Q: How can a binder cover a greasy patch while satisfying the charges around it? That is the problem posed by this site on a bacterial DUF5615 domain-containing protein.

The target sequence is MPRRIQFHLDENVDPDIALALRQAGIDVTTTQGANLLAKSDQMQLDFANEQSRVLVTHDDDFLILNHQGVDHSGIVYCRKDTKSIGYIIRMLILLYEVATLEEMKDRIEYL

The starting minibinder, 93 residues long, is SEEEFEELAEEIVDIVGDILEEYGFVVPGASELLDLRLYVAKLRMLAEIIEDPELADLAEELGVEDPELREFFASKAEEAQEVLDEAEEVARQ

A: The site offers leucine, valine, methionine and tyrosine on a helix, bordered by arginines and glutamates. The binder faces it with its second and third helices. The structures are models, and every statement about binding here rests on computation rather than experiment.

Q: Taking the binder's mutations in turn, what does E48Y do in helix 2?

A: It is predicted to weaken binding. Glu48 forms a salt bridge with the target's Arg90, whereas the neutral tyrosine finds no lasting partner. Losing that charge pair is the likely cost, so Glu48 stays.

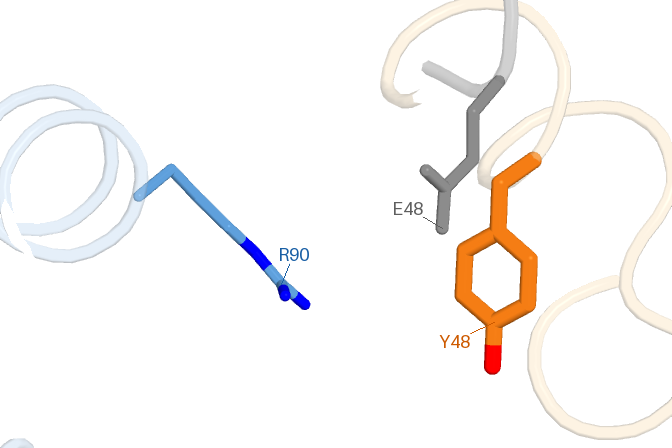
E48Y beside target Arg90, with the old side chain gray, the new one orange and the target's residues blue. Throughout, dashed lines are the polar contacts of just the one model drawn; the discussion ignores those that don't recur across predictions.

Q: What about V40I, in the same helix?

A: Computed binding goes up sharply, making this the best design so far. Neither valine nor isoleucine keeps in touch with the target, but elsewhere the binder's Gly24 gains a backbone hydrogen bond to target Lys83, and its Phe25 settles against target Met91. The larger side chain may adjust the binder's own packing and bring that loop into reach.

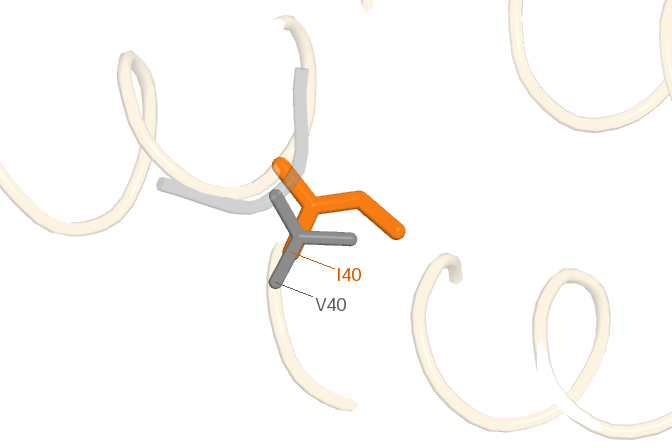
V40I, with no target residue near enough to draw.

Q: With Ile40 carried forward, how does L62H fare in helix 3?

A: It ranks far lower. Leu62 rests against the target's Tyr87, and with histidine the binder cannot be placed reliably at all. A polar ring is probably a poor substitute for leucine at this hydrophobic contact.

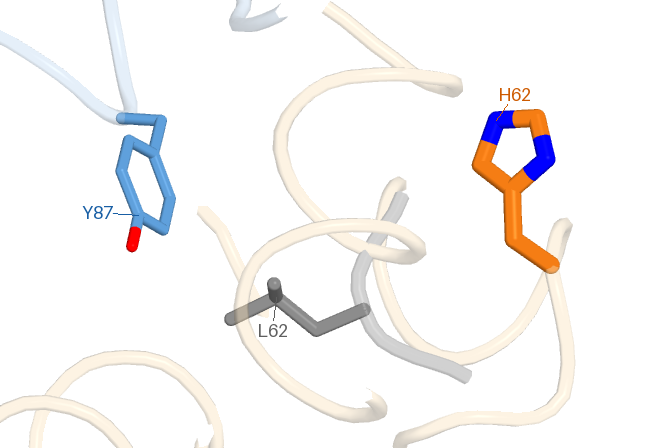
L62H near target Tyr87, with the variant laid onto the earlier design's pose.

Q: And R37L+L62V?

A: Predicted affinity decreases greatly, and no dependable bound arrangement emerges. Arg37, in helix 2, had hydrogen-bonded to the backbone of target Val98 and paired with target Glu103; a leucine side chain can do neither. Valine also has less reach toward target Tyr87. Either mutation, or both, could be responsible.

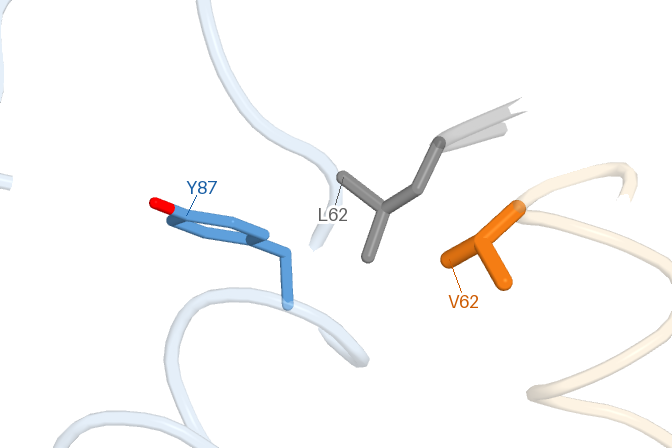
L62V near target Tyr87, superimposed on the earlier pose.

Q: What happens with two serines, G24S+L38S?

A: This is expected to be a much weaker binder, with an uncertain position on the target. Leu38 in helix 2 had covered target Leu95 and Val98, a surface ill suited to a small polar residue. Replacing the flexible Gly24 might also disturb the loop's bond to target Lys83, and the effects cannot be separated.

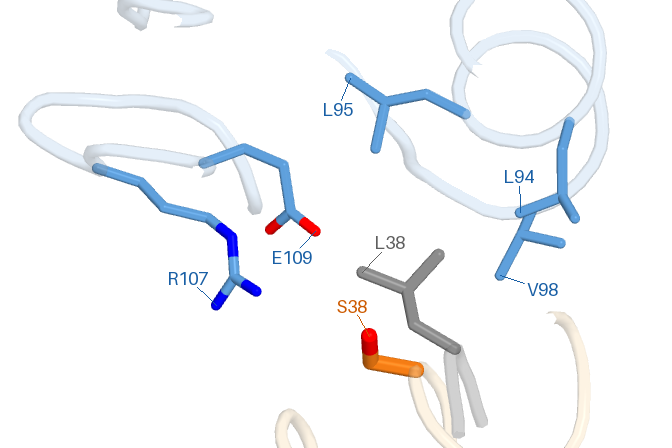
L38S overlaid on the earlier pose, among target Leu94, Leu95, Val98, Arg107 and Glu109.

Q: How about the loop mutations V26Q+L55Y?

A: Together they are predicted to strengthen binding, and both join Ile40 in the best design so far. Tyr55 lies against target Arg90, as leucine did, and an aromatic ring may suit arginine's flat, charged end better. Yet Gln26 gives up valine's contact with target Tyr110, binder Gly24 loses its hydrogen bond, and binder Lys42 leaves target Met91 and Glu109. The contacts alone don't explain the gain.

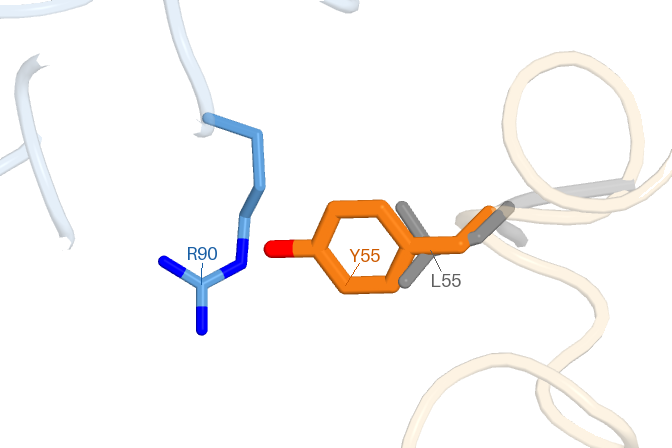
L55Y beside target Arg90.

Q: On that background, what does L34R+R37D do to helix 2?

A: Computed binding goes down steeply, leaving no trustworthy model of the complex. Leu34 had nestled among target Val98, Ala99, Glu103 and Arg107. Arginine there would bring positive charge near Arg107, while Asp37 would face Glu103 with a like charge in place of a salt bridge. Repulsion is plausible at both positions.

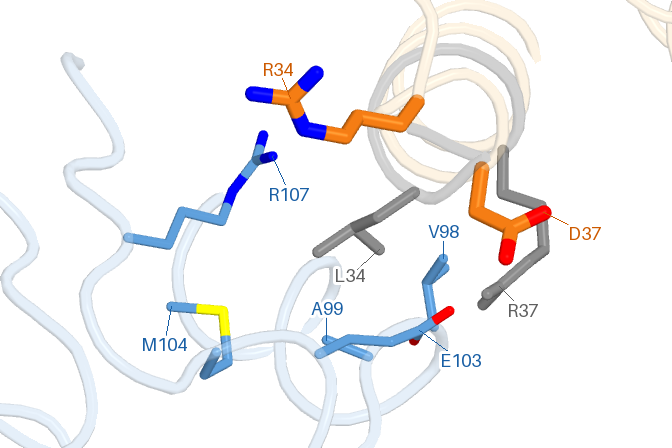
L34R+R37D on the earlier pose, with target Val98, Ala99, Glu103, Met104 and Arg107.

Q: And Y55L+L62F?

A: The variant ranks lower. The restored Leu55 does not hold on to target Arg90. Phe62 still meets target Tyr87, but the binder's Phe25, which touches that tyrosine in the best design so far, no longer does. The new ring may crowd it away, though the reversion could also contribute.

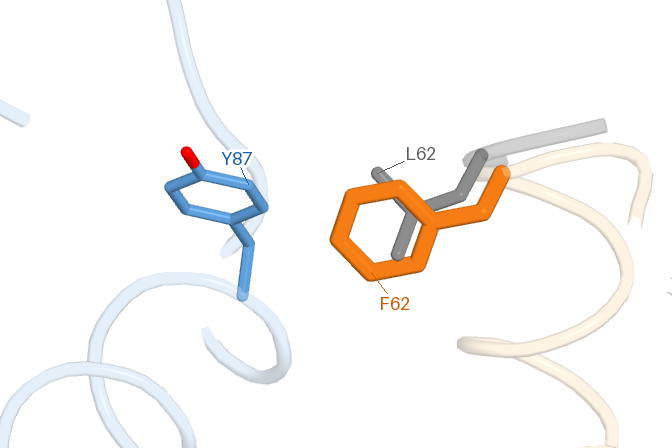
L62F against target Tyr87.

Q: What if the pairing is F25D+L62F?

A: Predicted affinity decreases by a large margin. Phe25 had reached from its loop onto target Tyr87 and Met91, and aspartate engages neither. Phe62 now touches both, but the binder's Glu32 loses a salt bridge to target Arg107, and Tyr55 leaves target Arg90. Swapping a hydrophobic ring for a charge probably costs more than the new contacts return.

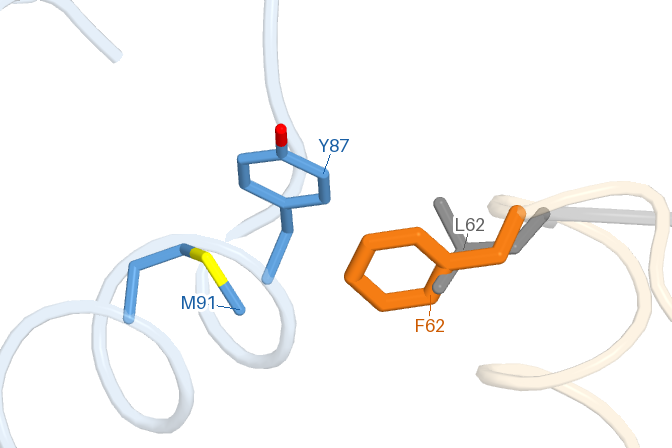
L62F with target Tyr87 and Met91.

Q: How does R37N+L38Y compare?

A: It ranks about the same and is not kept. Asn37 still touches target Val98 but lacks arginine's hydrogen bond and salt bridge. Tyr38 spreads over target Leu94, Leu95, Val98 and Glu109 and hydrogen-bonds to the backbone of Met91. That broader coverage may offset the loss, so Arg37 appears replaceable in at least this setting.

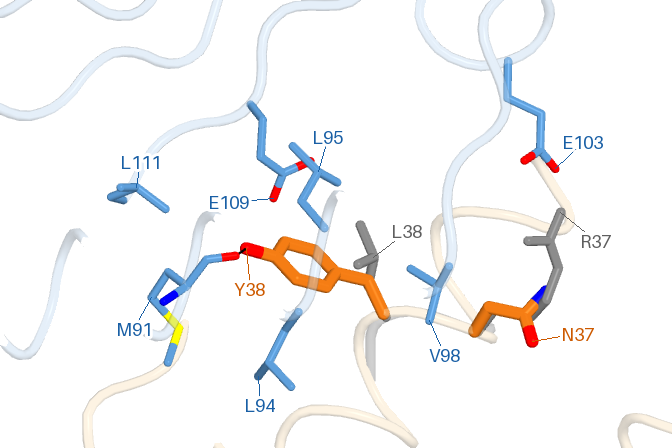
R37N+L38Y amid target Met91, Leu94, Leu95, Val98, Glu103 and Glu109.

Q: What comes of E32T+Y55E, both in loops?

A: Computed binding is essentially unchanged, and the best design so far stands. Thr32 only grazes target Arg107, where glutamate made a salt bridge, and Glu55 hardly reaches target Arg90. Binder Glu61 gains contact with target Tyr87. The two old interactions seem dispensable here, perhaps because water competes for them.

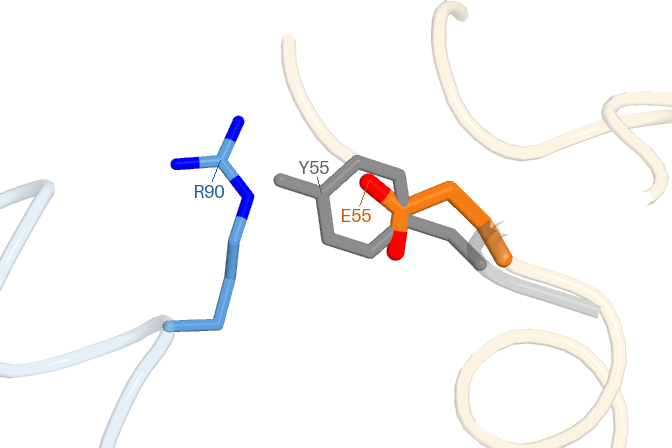
Y55E near target Arg90.

Q: What about exchanging acids, with D35E+E61D?

A: That is expected to give a weaker binder. Position 35 in helix 2 keeps its salt bridge to target Arg107, and position 61 in helix 3 keeps its hydrogen bond to target Ser84. Unchanged partners leave the decline unexplained, although side-chain length may affect the geometry of these bonds.

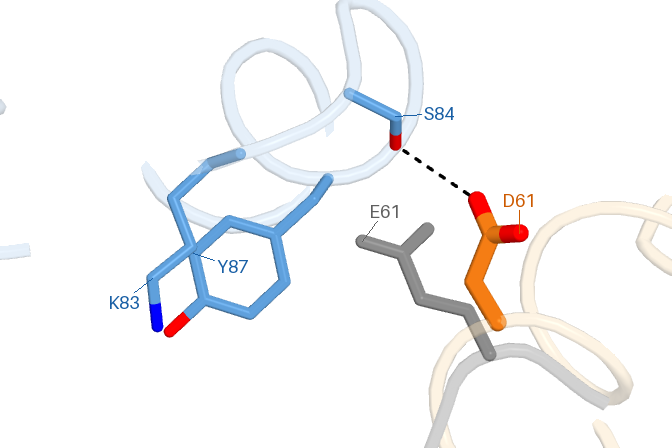
E61D with target Lys83, Ser84 and Tyr87.

Q: What does M45S do in helix 2?

A: It is predicted to weaken binding greatly. Met45 stretches across target Arg90, Met91 and Leu94. Serine hydrogen-bonds to Arg90 and still touches Leu94, but leaves Met91, and binder Tyr55 loses its contact too. Although binder Lys42 regains target Met91 and Glu109, that apparently cannot replace methionine's nonpolar bulk.

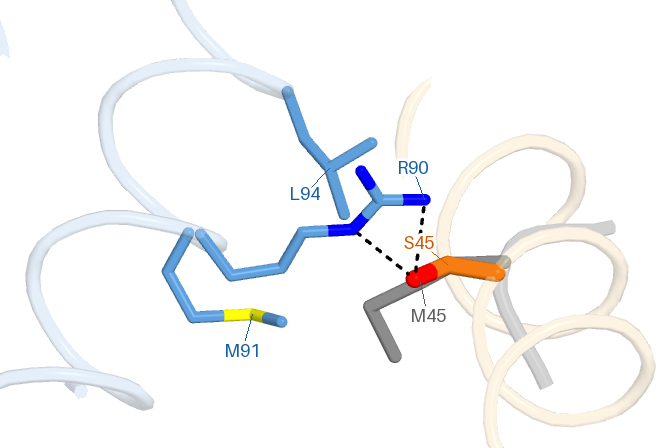
M45S facing target Arg90, Met91 and Leu94.

Q: And F25G+D35T?

A: This variant ranks much lower. Glycine has no side chain to lay on target Tyr87 and Met91. At target Arg107, the salt bridges from binder Asp35 and Glu32 give way to hydrogen bonds from Thr35 and Ser31. Both variants lacking Phe25 fall far, which suggests the ring matters, though neither isolates it.

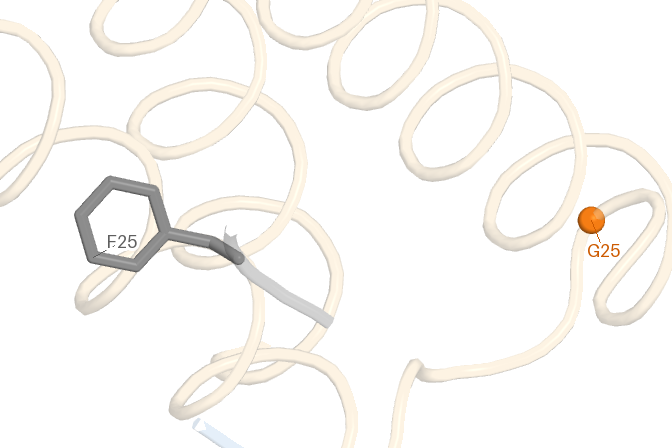
F25G, with the old binder laid onto the new pose and no target residue close enough to show.

Q: How does M45Y fare?

A: Predicted affinity decreases sharply. Tyr45 hydrogen-bonds to target Arg90 and lies against it and Leu94, but misses Met91. Binder Phe25 comes off the target, Glu32 loses its salt bridge, and Asp35 ends up near the like charge of target Glu109. Taken with serine, this suggests the position needs methionine's flexible hydrophobic shape more than a hydrogen bond.

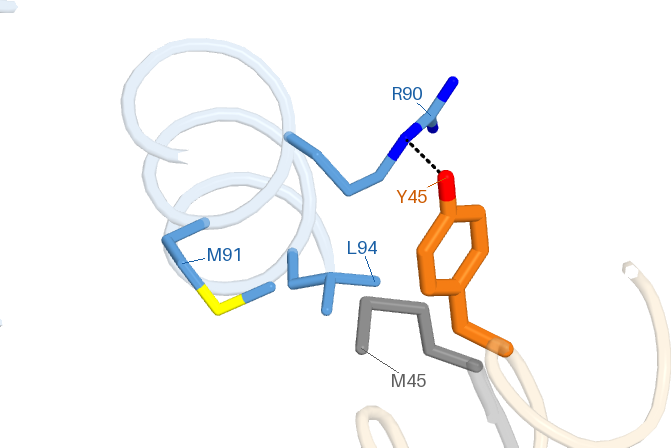
M45Y beside target Arg90, Met91 and Leu94.

Q: What is the effect of L34Y+L62V?

A: Computed binding goes down. Tyr34 trades target Val98 for Leu95 and Met104 and adds a hydrogen bond to Glu109. Val62 stays on target Tyr87, while binder Tyr55 leaves target Arg90. Other contacts appear, including a salt bridge from binder Lys42 to target Glu109, so added contacts need not mean a better fit. Which mutation costs more is unclear.

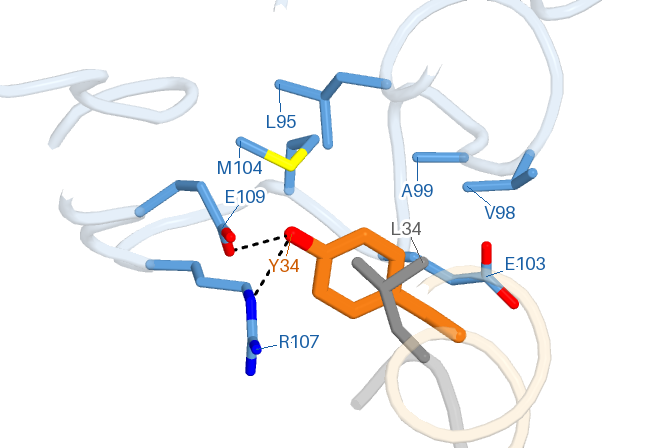
L34Y surrounded by target Leu95, Val98, Ala99, Glu103, Met104, Arg107 and Glu109.

Q: And A41I+L62M?

A: A far weaker binder is expected, and its placement becomes unreliable. Ala41 in helix 2 sits against target Leu94, where a branched isoleucine may not fit. Methionine also replaces the leucine on target Tyr87, so crowding at position 41 is only one possible cause.

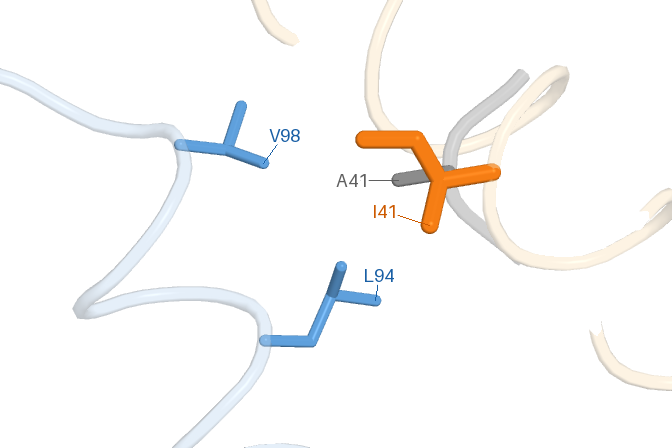
A41I near target Leu94 and Val98, overlaid on the earlier pose.

Q: Which design comes out best overall?

A: The one carrying V26Q+V40I+L55Y, which ranks far higher than the start and has a confidently predicted interface.

Its sequence is SEEEFEELAEEIVDIVGDILEEYGFQVPGASELLDLRLYIAKLRMLAEIIEDPEYADLAEELGVEDPELREFFASKAEEAQEVLDEAEEVARQ

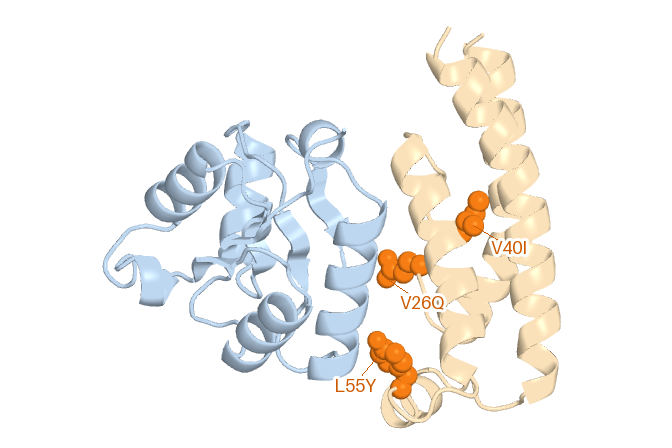
The final complex, with the target pale blue, the binder pale orange and the side chains that differ from the start as orange spheres.

Q: So what does this target want from a binder?

A: The predictions favor well-fitted hydrophobic cover from target Tyr87 to Val98. The clearest cases are the binder's flexible Met45 and nonpolar Leu62. Paired mutations also point to an aromatic Phe25, leucine at 34, a large side chain at 38 and a small one at 41. Ile40 seems to help indirectly, from outside the interface.

Around that core, they favor Glu48 opposite target Arg90, and the best design retains Asp35 at target Arg107, Arg37 at target Glu103 and Glu61 at target Ser84. Loop positions 32 and 55 look more forgiving. The predictions argue against small polar or charged residues on the greasy patch, like charges facing each other at its rim, and giving up close packing to gain a hydrogen bond.